The target is the magnesium transporter MgtE intracellular domain-containing protein from Candidatus Sneabacter namystus.

Target sequence: MVIGHICVAQGEKSASITSKHEVKLFTQLSDRRKQLNRYEEDIEKKKAFLQAVECNIAKKVEELHELQKCIKKYQDTVQIQEDKKMRSLAKVYEGMNPKRAAQIFNELDLSILVKLVSQMKEVKVAPILSFMELQKAKELSVSLTKKID

Starting minibinder: SSSDSSKAAEARAIAAELAIRARRLRKRPVKNKKEKKKLKKKIKFILAMVPGFIKIAERLEKDD

Predicted complex (target, then binder):
């Protein structure tokens, strides 16, 4: 800042006092500028850190999605193999005399029976059902219709 | 026996309930061809059980 030396009386004492205030203001402004620069640096470091964390989280989320897909494929494969085993067993009962099949069905645990019957053709189940004990047949029908709903 | 008569009535009630359930499912609106096939299979299964329970009831009635 150029300050005019327009007035001599203002020059010596006035210039000395003004010079001390100008130095003090410059020091204060310089200190504030340094502080603001530190804040900017800190903000940029935090921003870079948060961006790195965000990227790492995005990678982990993608990895979790891929794992979920693998687990679902494995679960589907296991379910298909279990269904094939049950269907093979169901074919044995489908070829059996319905009265004999009903005697076995009366003795089977309900959870196994529901799975087995679910794999049988409906036309083969009806004759077997007619020879089953009423209570067992009732429990089976409730479980099968609940699954259907 | 009176116990067999009561069980026969129960078997006929189950058959009636299954028939009503099948009729209700036939009226259900379905927009998807895949879901329509699944519903058709469900209805066929329910209707196959109806004559089974009727025959149980007839057997219990004959034993009385």
């Amino acid at each position: 800042m150029v300050i005019g030396h327009i007035c001599v009386a203002q020059g010596e004492k006035s210039a000395s006092i003004t010079s001390k205030h100008e130095v003090k203001l410059f020091t204060q402004l310089s200190d504030r500028r340094k502080q603001l620069n530190r804040y900017e640096e800190d903000i940029e470091k935090k921003k870079a850190f948060l961006q790195a964390v965000e990227c790492n989280i995005a990678k982990k989320v993608e990895e979790l999605h891929e794992l979920q897909k693998c687990i679902k494929k494995y679960q589907d494969t296991v379910q298909i193999q279990e269904d094939k085993k049950m269907r093979s067993l169901a074919k044995v009962y489908e070829g059996m005399n319905p009265k004999r099949a009903a005697q076995i069905f009366n003795e089977l645990d309900l959870s196994i029976l529901v799975k087995l019957v679910s794999q049988m053709k409906e036309v083969k189940v009806a004759p077997i059902l007619s020879f089953m004990e009423l209570q067992k047949a009732k429990e089976l029908s409730v479980s099968l219709t609940k699954k259907i709903d | 026996s009176s116990s067999d008569s009561s069980k026969a009535a129960e078997a006929r009630a189950i058959a009636a309930e299954l028939a009503i359930r099948a009729r209700r499912l036939r009226k259900r609106p379905v927009k998807n061809k895949k879901e329509k096939k699944k519903l058709k299979k469900k209805i066929k299964f329910i209707l196959a059980m109806v004559p089974g329970f009727i025959k149980i009831a007839e057997r219990l009635e004959k034993d009385d």

Nothing here was measured; every structure and outcome is a prediction.

Trial 1 made the replacements K7P, E10H and K42Q in the starting binder, the first parent, and the predicted interaction lost strength. In the binder's first helix, P7 only grazed target L134, where lysine had rested, and H10 turned a salt bridge with target K138 into a hydrogen bond. In the second helix, Q42 still touched target I148 but no longer bonded to its backbone. Losing the charge pair and putting proline in a helix were both plausible costs.

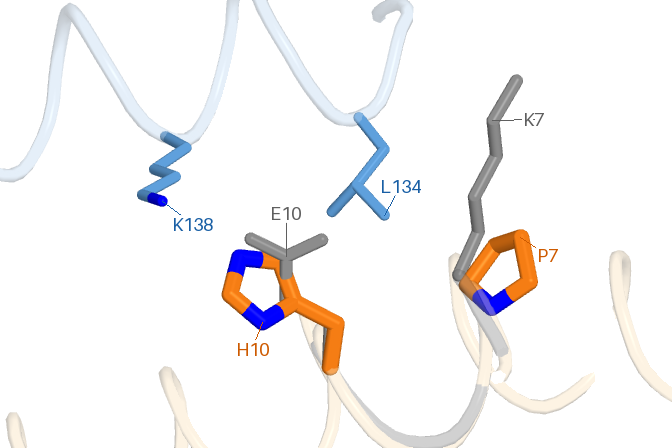
E10H and K7P beside target L134 and K138, with old side chains gray, new ones orange and target residues blue. Dashes in these pictures mark polar contacts in a single prediction; a bond that most other predictions lack is treated as absent in the text.

In trial 2, K7L, R21Y and F53I probably impaired binding severely. The variant could not be placed reliably on the target. In the parent, R21 had paired with target D149, and F53, in the second helix, had lain against target L129, L134, A137, K138 and S141. A shorter, branched isoleucine may have covered that broad patch poorly.

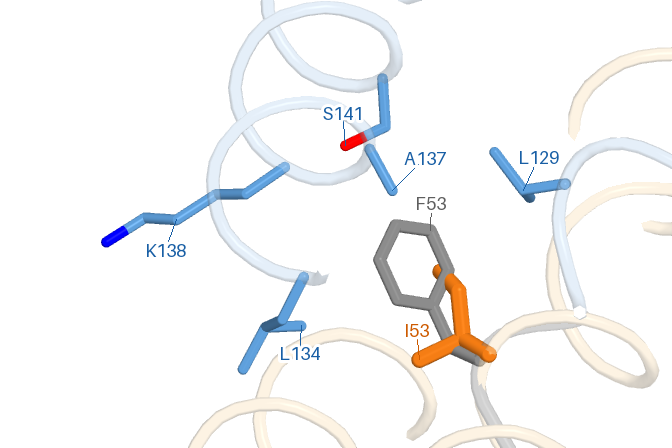
F53I, overlaid on the parent's pose, with target L129, L134, A137, K138 and S141.

Trial 3's K42F and F45K variant was dropped, being predicted to bind far worse. No dependable binding mode emerged. Binder F45 had nestled against target V117, E122 and L144, so lysine may have brought charge to a partly greasy site, while a ring at 42 may have crowded target I148.

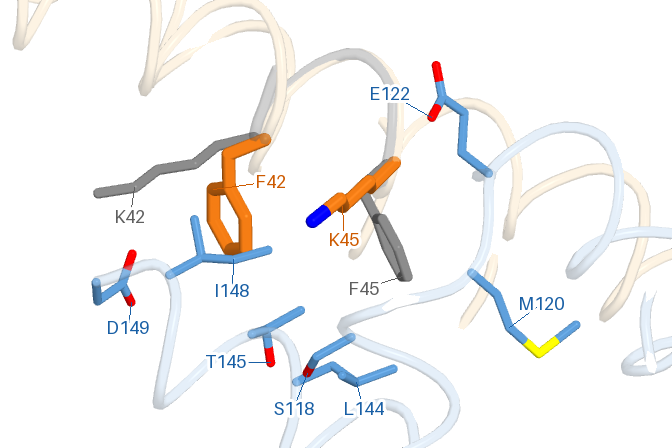
F45K and K42F, overlaid on the parent's pose, near target E122, L144 and I148.

In trial 4, grafting K42A and K44R onto the parent improved its modelled grip. A42 kept the contact with target I148 without the backbone hydrogen bond, which was evidently dispensable. Nearby in the second helix, K44 had only brushed target E122, whereas R44 lay against it and formed a salt bridge, perhaps thanks to arginine's longer reach. The variant became the parent.

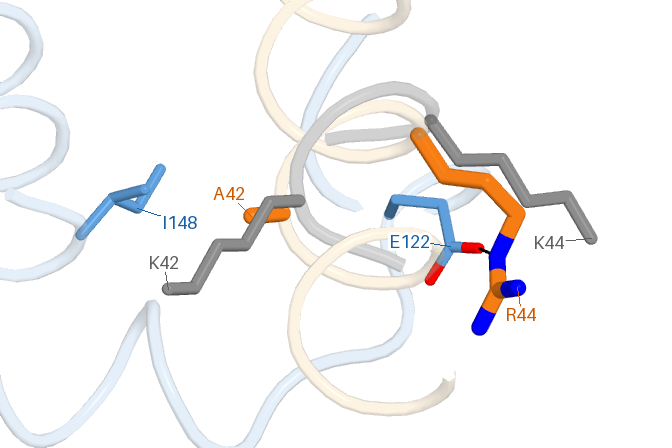
K42A and K44R with target I148 and E122.

Trial 5 set A48I and M49V against this parent, and the variant was expected to bind much more weakly. Its position on the target was uncertain. Binder A48 had sat against target E122, and M49 had reached target L129 and S141. Isoleucine may have been too bulky and valine too short, and both favor helices less than the residues they replaced.

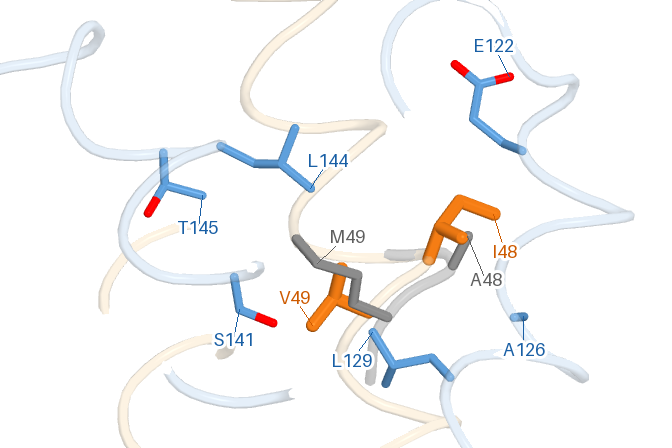
M49V and A48I near target E122, A126, L129 and S141.

In trial 6, R21F and M49L were a predicted improvement. In the first helix, F21 gave up arginine's salt bridge but lay across target T145, I148 and D149. L49 kept target L129 while losing S141, which binder L18 now touched, and binder I46 left target T145. Covering target I148 with a nonpolar ring may have outweighed the lost charge pair. Both replacements were carried forward.

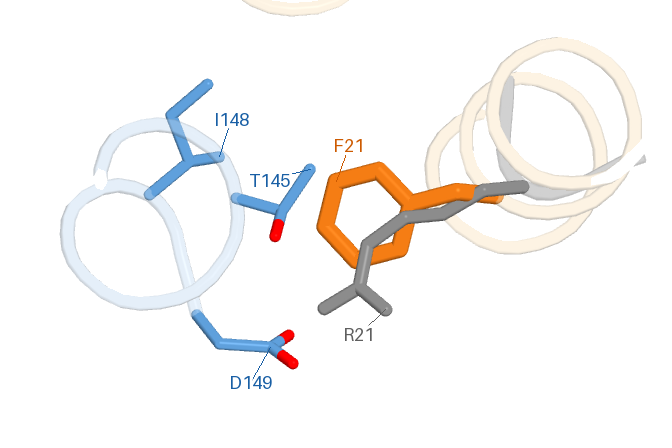
R21F with target T145, I148 and D149.

With A11L, L18I and I46F in trial 7, the predicted interaction lost much of its strength. No trustworthy complex was obtained. In the parent, these binder positions had touched target L134, S141 and I148, respectively. All stayed hydrophobic, which suggested a problem of size or shape.

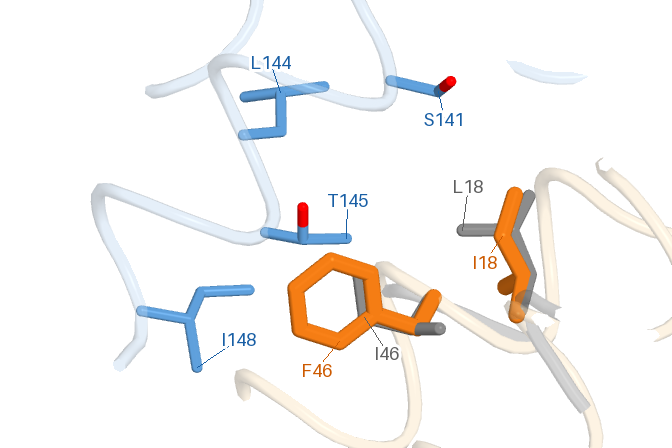
I46F and L18I, overlaid on the parent's pose, near target S141, T145 and I148.

In trial 8, A13E and K41R probably made no difference to binding. Position 13, in the first helix, had no lasting target contact as either residue. R41, in the second, skimmed target S118 and M120, where lysine had held nothing consistently. Such peripheral changes apparently mattered little, and the parent stayed.

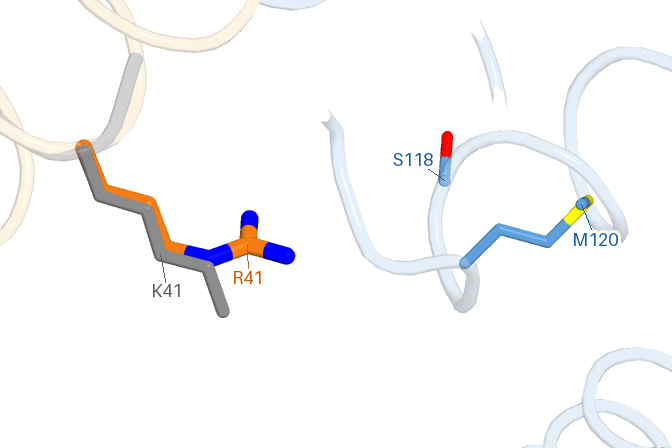
K41R with target S118 and M120.

Trial 9's A11V and L49E variant was discarded as a far poorer predicted binder. It found no reliable seat on the target. Glutamate at 49 would have pressed a charge toward the hydrophobic target L129, likely at a high cost in lost hydration, though valine might also have crowded target L134.

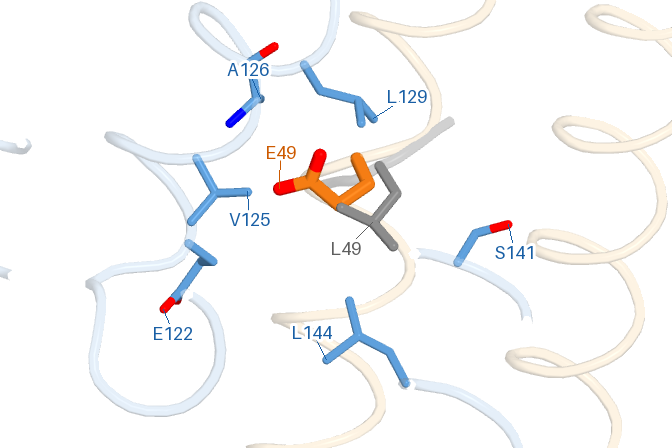
L49E, overlaid on the parent's pose, near target V125, L129, S141 and L144.

In trial 10, adding F45L, P51A and F53H tightened the modelled grip. L45 traded target V117 for V125 and L144 while keeping E122. H53 covered less than phenylalanine, retaining target L129 and A137, but hydrogen-bonded to target S141. A51 lightly touched target A126, and removing proline may have steadied the second helix. Binder L49 also gained target S141 and L144, while binder A11 drew back from target L134. No single replacement could be credited, and all passed into the new parent.

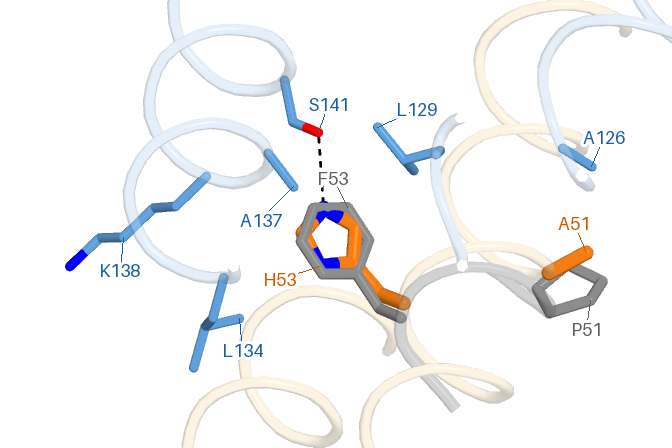
F53H and P51A near target A126, L129, A137 and S141.

Trial 11 compared F21Y, L45F and R59V with that parent, and the variant was computed to bind much more weakly. Y21 hydrogen-bonded to target D149 and the T145 backbone but lost I148. F45 regained target V117. V59, late in the second helix, lost arginine's bond to the backbone of target S130 and its contact with F131. Since earlier parents had tolerated F45, the losses at 21 and 59 were likelier causes.

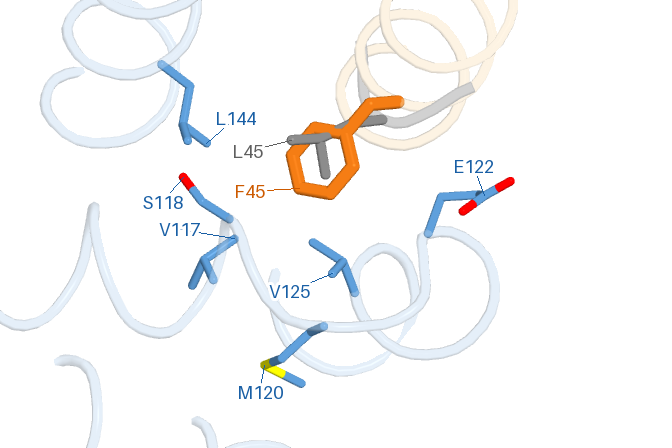
L45F with target V117, E122, V125 and L144.

In trial 12, I46V and H53F were neither a gain nor a loss in predicted binding. The shorter V46 only grazed target I148, and binder L45 lost target L144. F53 exchanged the hydrogen bond to target S141 for wider contact, including L134 and K138. Either ring seemed to suit this patch, and the parent was retained.

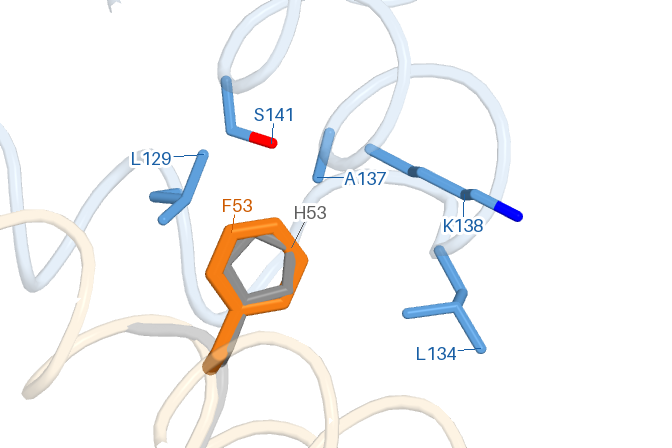
H53F with target L129, L134, A137, K138 and S141.

With F21R and H53F in trial 13, the modelled interaction lost strength. F53 spread out as before. R21 bonded to target T145 and paired with D149 but left I148. Meanwhile, binder loop residue R28 lost its own salt bridge to D149, and binder L18 and L45 lost target S141 and V125, respectively. As F53 had just been tolerated, arginine was the likelier cause, perhaps merely displacing another charge partner while sacrificing nonpolar contact.

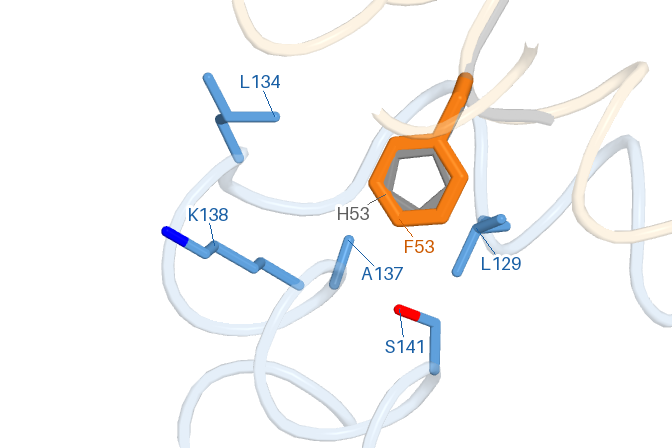
H53F beside target L129, L134, A137, K138 and S141.

In trial 14, L18M and A48R probably harmed binding greatly. M18 added target T145 to S141, and R48 added target V123 and A126 to E122, though without a salt bridge. Binder I46 gained target T145, while L45 lost target L144. The contacts did not readily explain so large a decline.

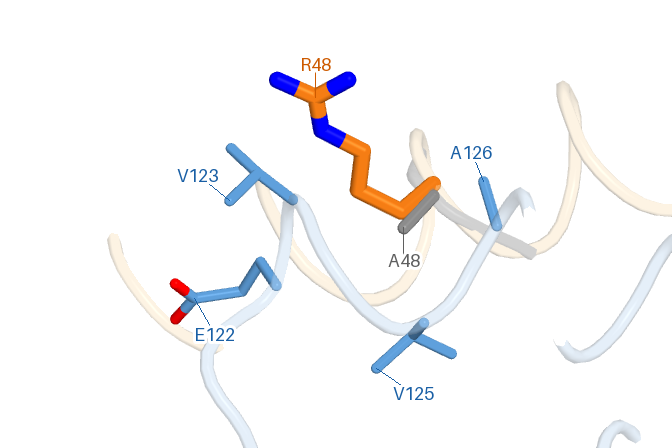
A48R with target E122, V123, V125 and A126.

Trial 15's A11L, F21I and A48S variant was rejected, with far worse predicted binding. Its placement was unresolved. Isoleucine may not have matched F21's spread over target T145, I148 and D149. Leucine added bulk near target L134, and serine put a polar group with less helical preference against target E122.

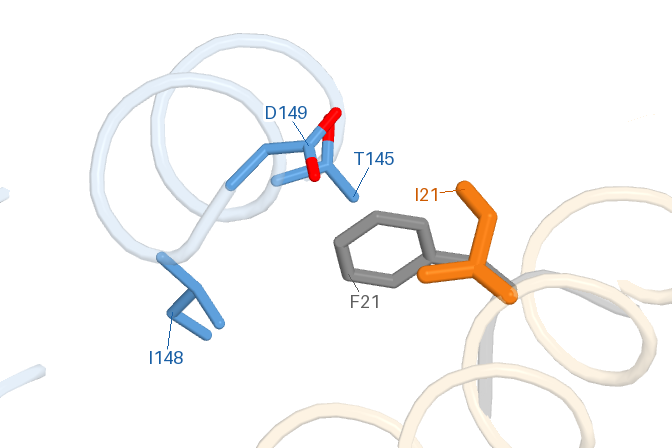
F21I, overlaid on the parent's pose, with target T145, I148 and D149.

In trial 16, introducing I14T and H53F left the modelled grip about unchanged. In the first helix, I14 had leaned on target K138, whereas T14 only brushed it and S141. Binder E10 and F53 now lay against that lysine, possibly compensating. The parent was kept.

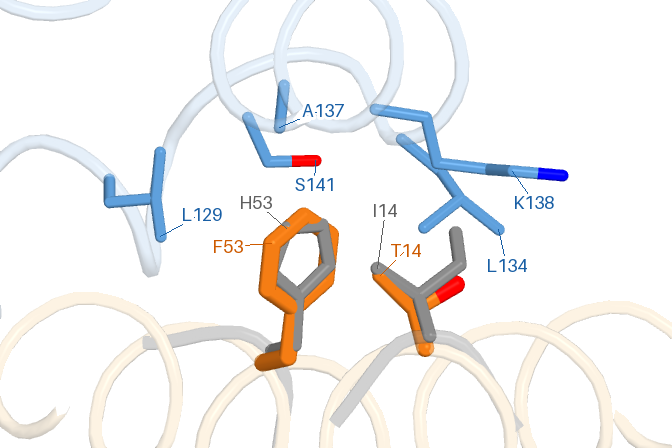
H53F and I14T near target L129, L134, K138 and S141.

Trial 17 weighed A48G and R59Y against the parent, and the variant was expected to bind far more weakly. No credible arrangement was found. Glycine removed the methyl group facing target E122 and may have loosened the helix, while tyrosine may have been unable to reproduce arginine's bond to the target S130 backbone.

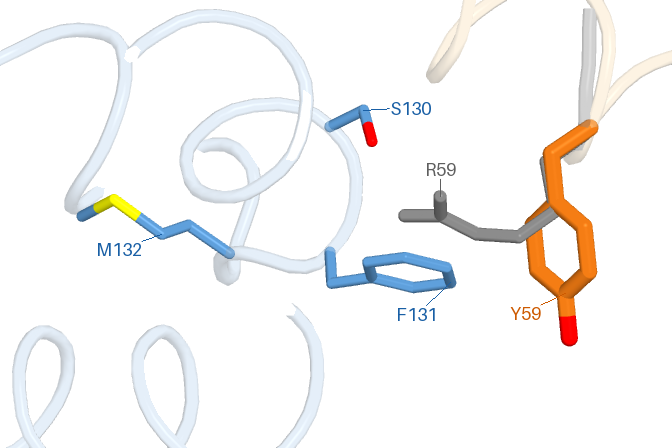
R59Y, overlaid on the parent's pose, with target S130, F131 and M132.

The best design was that of trial 10, carrying R21F, K42A, K44R, F45L, M49L, P51A and F53H. It had a confidently modelled interface and was predicted to bind far better than the starting binder.

Final sequence: SSSDSSKAAEARAIAAELAIFARRLRKRPVKNKKEKKKLKKAIRLILALVAGHIKIAERLEKDD

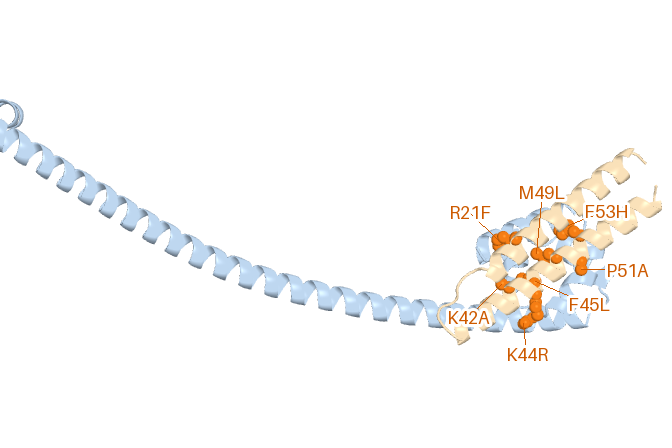
The final complex, with the target pale blue, the binder pale orange and side chains that differ from the start as orange spheres.

Overall, the predictions favored a nonpolar core on the binder's second helix: leucines at 45 and 49 against target V125, L129 and L144, and histidine or phenylalanine at 53 over target L129, A137 and S141. They favored F21, A42 and an aliphatic residue at 46 around target I148. At the rim, they favored binder R44 and K41 paired with target E122, R28 with target D149, E10 with target K138, and R59 bonded to the target S130 backbone.

Because replacements always came in groups, the cautions were inferences. The predictions disfavored variants with charge at binder positions 45 or 49, a short branched residue at 49 or 53, added bulk at 11, a large ring at 42 or 46, or the loss of F21 or R59. Every departure from alanine at 48, larger or smaller, also came in a much weaker predicted binder.